# Shaping a minibinder interface against zinc finger BED domain-containing protein 4

The target was zinc finger BED domain-containing protein 4 from Clupeocephala, possibly a single domain of it. Its site was largely helical, with hydrophobic side chains bordered by charged ones and a tryptophan in a loop.

Target sequence: MVRDALKVMKATLDKVKGMVEFFHKSTRATEKLKSTQRQMDMPELRLKQDCATRWNSTLYMLKRVLESKDAIISTLALINAHIDALDQEEWEALQETCTVLELFEQVTVEISSERYI

Starting minibinder, 86 residues: LHMTADRLLILLKVASQDPEMQRKILDVLRHNAKSKTPEQQKQMDKAVSEISDVFEKYKGDPENEDLYLEEAQAIADKYREVLDAQ

Co-folded model of the target and the binder:
């Protein structure tokens, strides 16, 4: 029997998109994230929003979220945000998704290079 | 990139309304088919055709993403053996 892993991944991606939107809509959360990044000696980078019609925006959103994981977790705890936190399994699923998208990006460049020589 | 069934599903989820990514997915599948046996290449051609049909069926229909994903899952499962083959 095939497990419904795709629906679990969709739910996880939707949760991440909601989390990113929360930071974008809240000046308080955004400034606290920057402060937390500074305290952790991390780059002060904004989270990136996804665009449904541009697949590489999903890749860049996930890369930024994964880069900022510790700062995001700390910030959400400090401000008692009423949004669903990701558990460890969900963070691992995001990492796998990012890995697949990175490999896909590399391969599509290589295939395109073969075509245009 | 070894395009296993599970990796294909990740790509199909992200590509649901992205025609450029959809074309690239098909290109990668066709590229990967070149290294397979003639019998496996026949199965890969069928998978490409079925995935292409799903892309067209749900083009401009983001409200039915759940149905799109059900069909994508079914195709990935149907062709899992050839997709996962080394």
């Amino acid at each position: 029997m095939v497990r419904d892993a795709l629906k679990v991944m969709k739910a996880t991606l939707d949760k991440v998109k909601g989390m990113v939107e929360f930071f974008h809509k809240s000046t308080r959360a955004t400034e606290k994230l920057k402060s937390t990044q500074r305290q952790m000696d991390m780059p002060e980078l904004r989270l990136k929003q996804d665009c449904a019609t541009r697949w590489n925006s999903t890749l860049y959103m996930l890369k930024r979220v994964l880069e900022s994981k510790d700062a995001i977790i700390s910030t959400l705890a400090l401000i008692n945000a009423h949004i669903d936190a990701l558990d460890q399994e969900e963070w691992e699923a995001l990492q796998e998704t990012c890995t697949v998208l990175e490999l896909f990006e590399q391969v599509t460049v290589e295939i395109s290079s073969e075509r245009y020589i | 990139l070894h395009m296993t069934a599970d990796r294909l599903l990740i790509l199909l989820k992200v590509a649901s309304q992205d025609p450029e990514m959809q074309r690239k997915i098909l290109d990668v599948l066709r590229h990967n088919a070149k290294s397979k046996t003639p019998e496996q290449q026949k199965q890969m051609d069928k998978a490409v055709s079925e995935i292409s049909d799903v892309f067209e069926k749900y083009k401009g229909d983001p409200e039915n993403e759940d149905l799109y994903l059900e069909e994508a899952q079914a195709i990935a499962d149907k062709y899992r053996e050839v997709l996962d083959a080394q």

At the outset, binder helices 1 and 2 covered target V100, L101, F104 and V107, and the loop between them met target W55. Binder helices 1 and 4 lay against target L6 and K10.

None of these binders was made or assayed, so all structures and binding effects are predictions. Each design was built on and compared with the parent, meaning the best design up to that point.

## The edges of the site

Q17→L, in the loop after binder helix 1, left predicted binding about the same and was not kept. The glutamine had only grazed target T53, and the leucine merely brushed target A52 and T53. A hydrophobic side chain generally helps when it becomes buried, and this position probably offered too little cover.

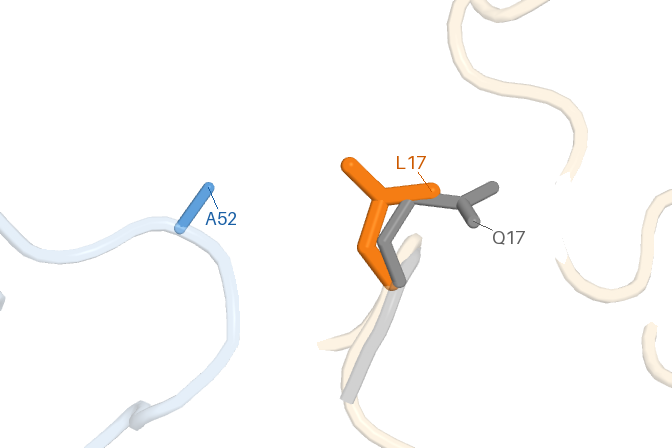
Binder change Q17→L is shown near target A52, with the old side chain gray, the new one orange and target residues blue. These views use one predicted model apiece and draw its polar contacts as dashes; some don't hold up in repeat predictions, and the text doesn't count them.

E65→Y, in binder helix 4, gave a poorer predicted binder. Both side chains rested against target K10, so the contacts offered no clear explanation. The bulky ring may have fitted less comfortably there than a flexible, charged side chain.

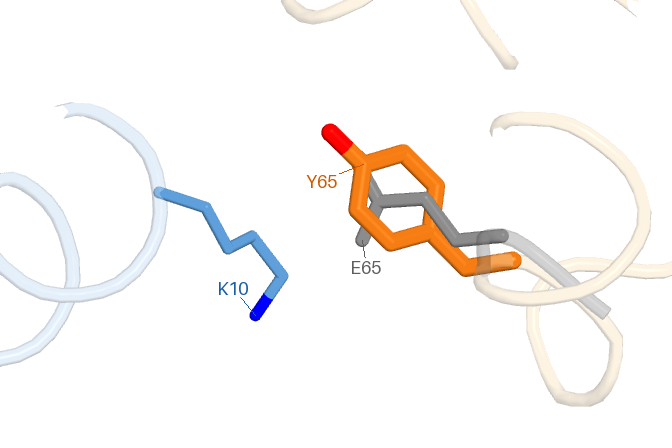
Binder change E65→Y is shown beside target K10.

With H31→R in binder helix 2, predicted binding was essentially unchanged. Arginine kept the histidine's contact with target I111 and formed a salt bridge to target E114, but binder V28 lost its packing against target V107 and I111. The gain and loss may have cancelled, and the parent was retained.

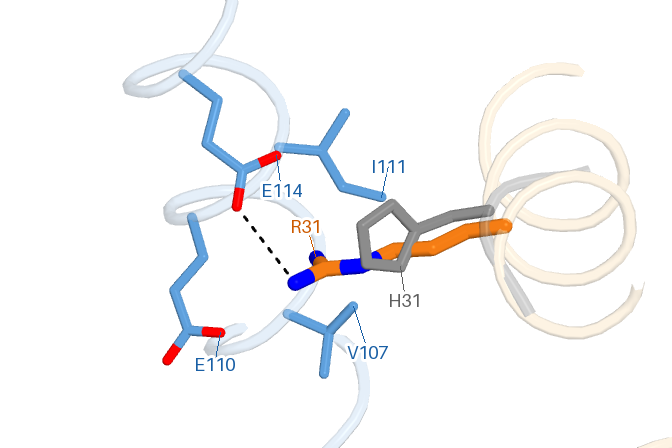
Binder change H31→R is shown with target V107, E110, I111 and E114.

## The face around target F104

K24→R, also in helix 2, was predicted to weaken binding. Like the lysine, arginine lay against target F104 and T108, and it added a hydrogen bond to the threonine. However, binder D18 lost contact with target T53, and binder V28 with target I111. The broader guanidinium group may have been accommodated at the expense of nearby packing.

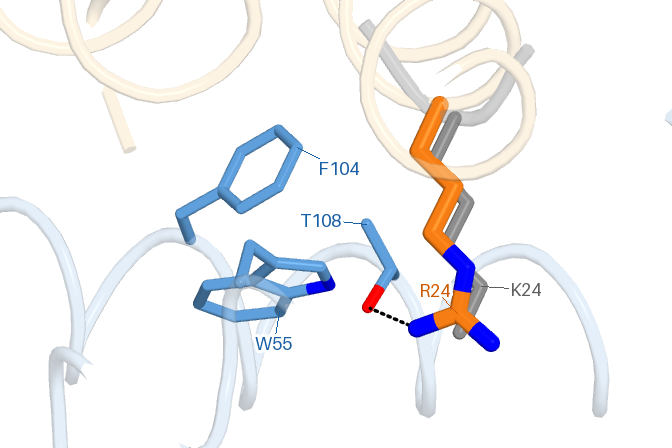
Binder change K24→R is shown with target W55, F104 and T108.

L11→E, in binder helix 1, was predicted to destabilize the complex severely. The leucine had nestled against target V100 and F104, whereas the glutamate design could not be placed reliably on the target. A carboxylate on that nonpolar surface would have to shed water without gaining a charged partner, a likely cause of the loss.

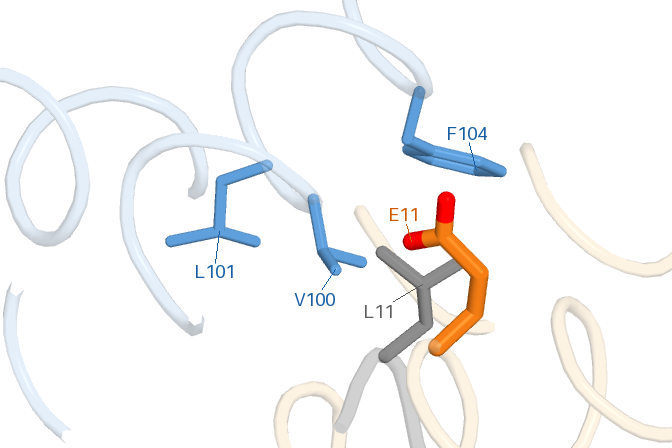
Binder change L11→E is shown with target V100, L101 and F104.

## The target's N-terminal and C-terminal helices

K13→L, in binder helix 1, was predicted to strengthen binding, and this design became the parent. The lysine had touched target M9 and K10 while sitting near the like charge of target K17. Leucine kept that packing and extended it to target L6 and L13. Elsewhere, binder E65 gained a salt bridge to target K10, while binder V28 lost target I111. Relief of repulsion and fuller hydrophobic contact probably both helped.

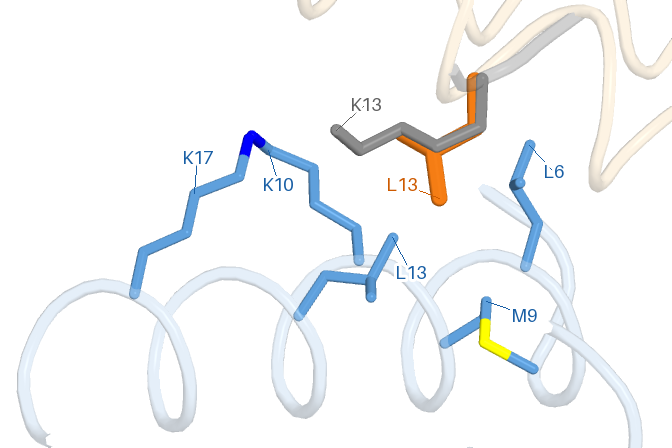
Binder change K13→L is shown with target L6, M9, K10, L13 and K17.

K24→L, in binder helix 2, produced a much poorer predicted binder. No dependable bound arrangement emerged to compare with the lysine's packing against target F104 and T108. Lysine can lay its long hydrocarbon stem on a surface while keeping its charge in water, which a shorter, branched leucine may have been unable to mimic.

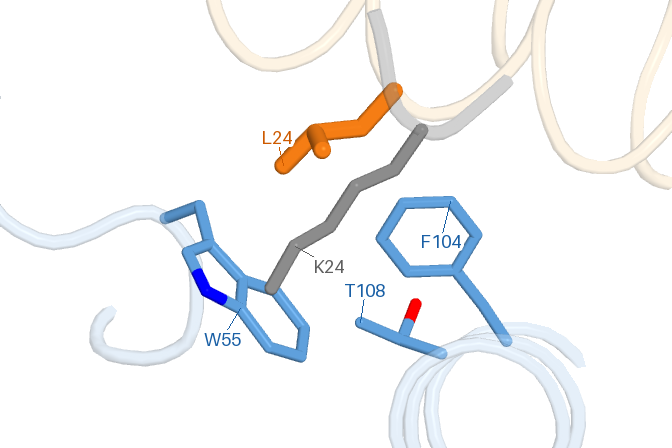
Binder change K24→L is shown with target W55, F104 and T108.

At the binder's N-terminus, L1→M was predicted to weaken binding greatly. The leucine had contacted target L103, F104 and V107, but the placement of the methionine design was uncertain. The contacts did not explain so large an effect from exchanging one hydrophobic residue for another.

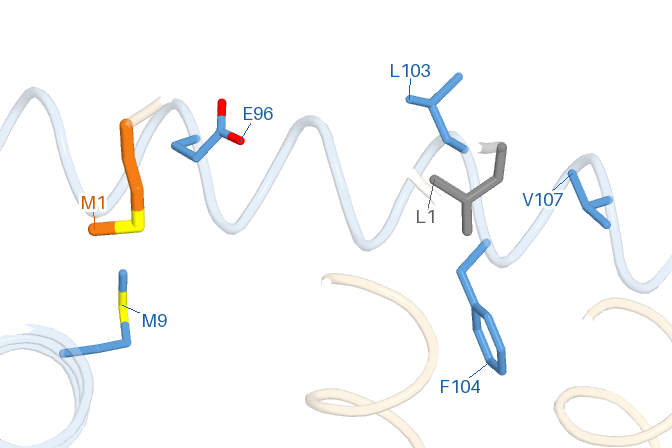
Binder change L1→M, laid onto the parent's pose, is shown with target M9, E96, L103, F104 and V107.

Q73→E, in binder helix 4, was predicted to destabilize the complex sharply. The glutamine had only skimmed target R3 and L6, and glutamate pressed more closely against both. Yet binder L9 and L69 lost target L6, and binder V14 lost target W55. An acid beside an arginine looks attractive, but here it seemed to disturb hydrophobic packing elsewhere.

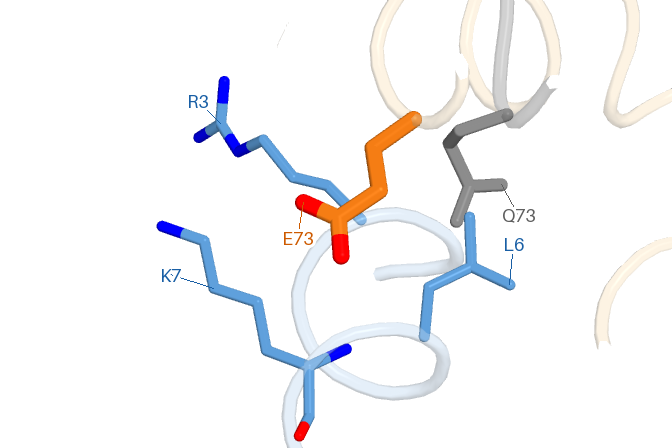
Binder change Q73→E is shown with target R3, L6 and K7.

Combining L13→R in binder helix 1 with E65→Y in helix 4 gave a far poorer predicted binder. Arginine made only glancing contact with the target patch that leucine had covered, and tyrosine gave up the salt bridge to target K10. Packing by other binder residues on target L6, L101 and V107 also fell away. Returning a positive charge to position 13 was plausibly costly, but E65→Y had been unfavorable alone, so the blame could not be apportioned.

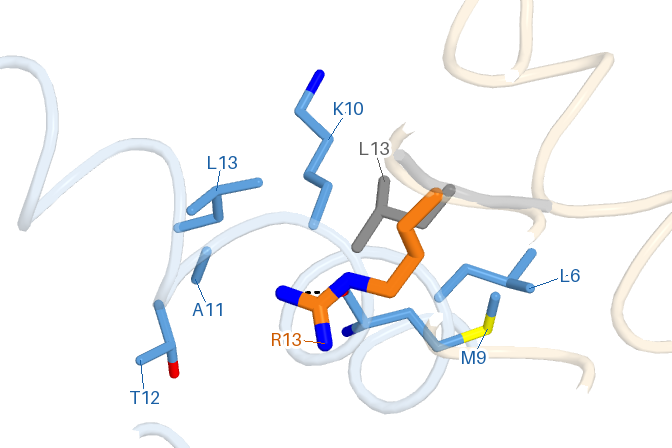
Binder change L13→R is shown with target residues including L6, M9, K10 and L13.

## The loop at target W55

D18→N, in the loop after binder helix 1, together with K46→G in helix 3, was predicted to stabilize the complex greatly. Both changes passed into the new parent. Asparagine kept the aspartate's packing on target W55 and the hydrogen bond to its backbone, while letting go of target T53. Binder E20 and K24 gained contact with that tryptophan as binder V14 lost it, and binder Q73 formed a hydrogen bond to the backbone of target R3.

Position 46 made no lasting contact with the target before or after. A neutral amide at position 18 may have let the binder settle around the tryptophan, but glycine could have acted through the fold, and neither change was tried alone.

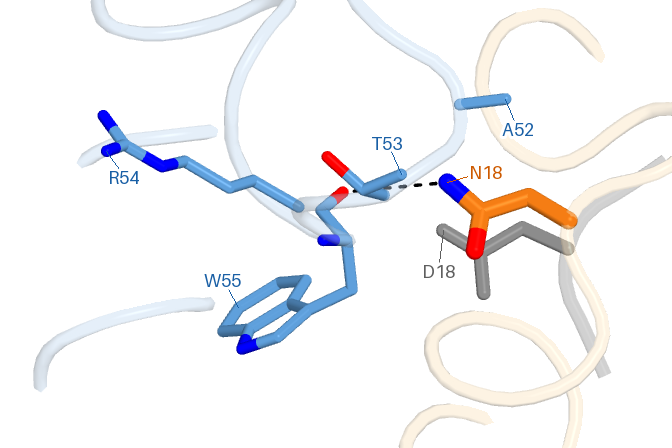
Binder change D18→N is shown with target A52, T53, R54 and W55.

In the same loop, N18→L was predicted to weaken binding substantially. Leucine still leaned on target W55, but the hydrogen bond to its backbone disappeared. Since the two side chains are similar in size, the polar group was probably what mattered.

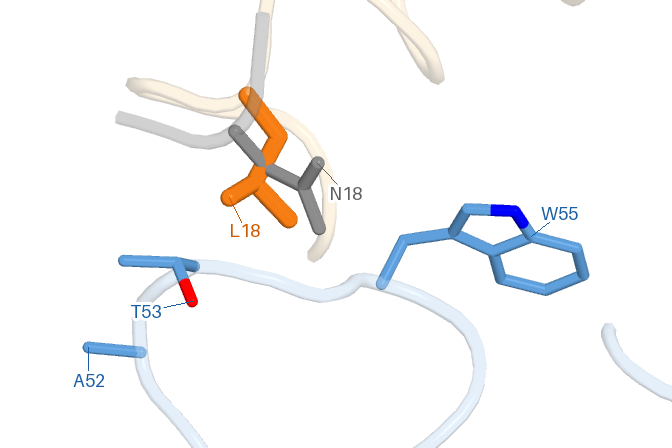
Binder change N18→L is shown with target A52, T53 and W55.

## The charged rim and the hydrophobic surfaces

The charge reversal E65→R, in binder helix 4, made little difference to predicted binding and was not adopted. Arginine still touched target K10, now as a like charge, and formed its salt bridge with target D14 instead. Binder D66 took over the pairing with target K10, which apparently compensated.

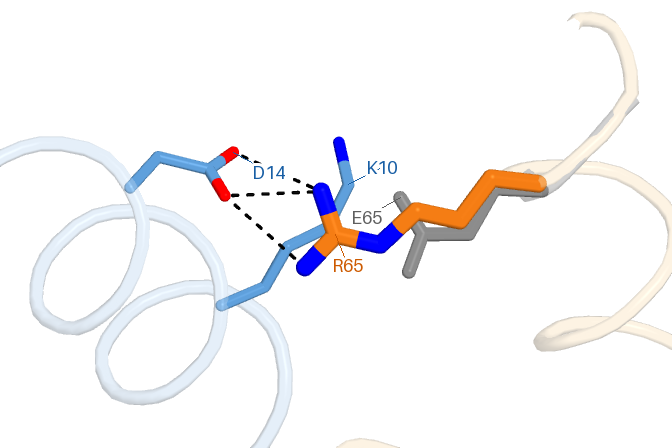
Binder change E65→R is shown with target K10 and D14.

L1→D at the binder's N-terminus, paired with D77→N in helix 4, yielded a comparable predicted binder, so the parent stood. Position 1 lost its contacts with target L103, F104 and V107, and position 77 lost its salt bridge to target R3. Neither new residue engaged the target steadily, suggesting that those peripheral interactions were dispensable, at least in this combination.

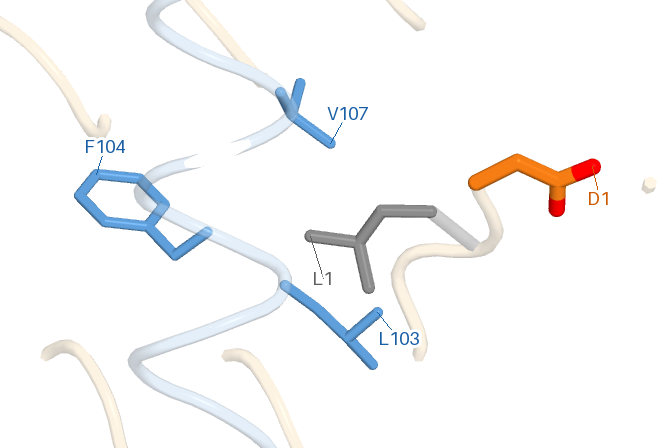
Binder change L1→D is shown with target L103, F104 and V107.

Together, L9→F in binder helix 1 and L69→R in helix 4 were predicted to destabilize the complex. Phenylalanine kept contact with target L6 and reached target K10. Arginine stayed on target K10 but exchanged target L6 for a salt bridge to target D14. Meanwhile binder L13 lost target L6, binder I10 lost target E96, and binder E65 lost its salt bridge. Either larger side chain may have crowded its neighbors.

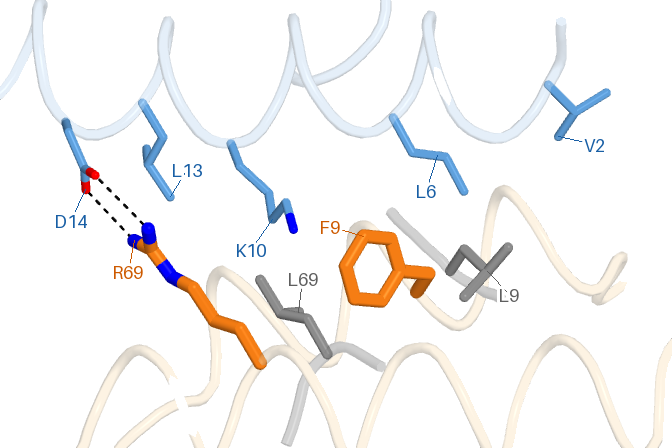
Binder changes L9→F and L69→R are shown with target V2, L6, K10, L13 and D14.

The design with M21→A and K24→L, both in binder helix 2, was a much poorer predicted binder. Alanine retained target W55 but no longer reached target F104, while leucine retained target F104 and T108 but lost the tryptophan. Binder N18 also lost its hydrogen bond. The long original side chains had each spanned both aromatic rings, and losing that bridging was a plausible cause. Because K24→L alone had already been very damaging, the alanine's share remained unknown.

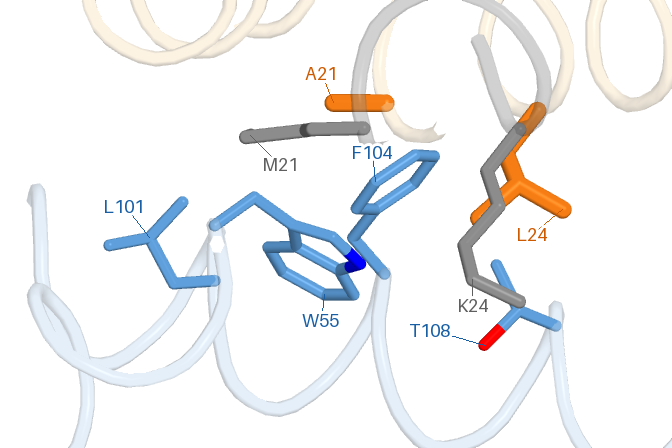
Binder changes M21→A and K24→L are shown with target W55, L101, F104 and T108.

L1→A at the binder's N-terminus, with E70→A in helix 4, was predicted neither to strengthen nor to weaken binding appreciably, and was not carried forward. Of the leucine's partners, alanine kept only target L103, and position 70 lost a faint contact with target V2. This again suggested that packing at position 1 was optional, leaving the methionine result unexplained.

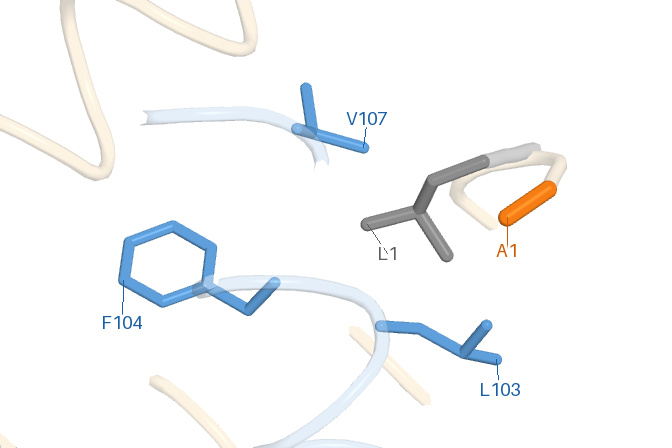
Binder change L1→A is shown with target L103, F104 and V107.

## The whole interface

The best design carried K13→L, D18→N and K46→G. It was a far better predicted binder than the starting design, with a confidently modelled interface.

Final sequence: LHMTADRLLILLLVASQNPEMQRKILDVLRHNAKSKTPEQQKQMDGAVSEISDVFEKYKGDPENEDLYLEEAQAIADKYREVLDAQ

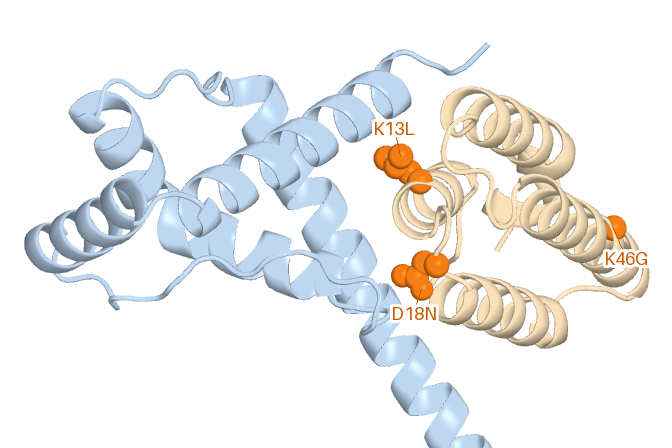
The final complex is shown with the target pale blue, the binder pale orange and the side chains that differ from the start as orange spheres.

The predictions favored hydrophobic anchors on binder helix 1, with L11 against target V100 and F104, and binder L13 against target L6, M9 and L13. Near target W55, they favored a polar side chain at binder position 18 that could hydrogen-bond to the backbone, best seen as asparagine accompanied by G46. Lysine was preferred at binder position 24, where it joined binder M21 in spanning target W55 and F104. On helix 4, neutral Q73 was preferred to an acid beside target R3.

The predictions argued against charge at the hydrophobic anchors, leucine at binder positions 18 or 24, arginine at 24, tyrosine at 65, methionine at 1, and enlarging 9 and 69 together. New salt bridges at the rim brought no net predicted gain, so preserving the existing packing appeared the better priority.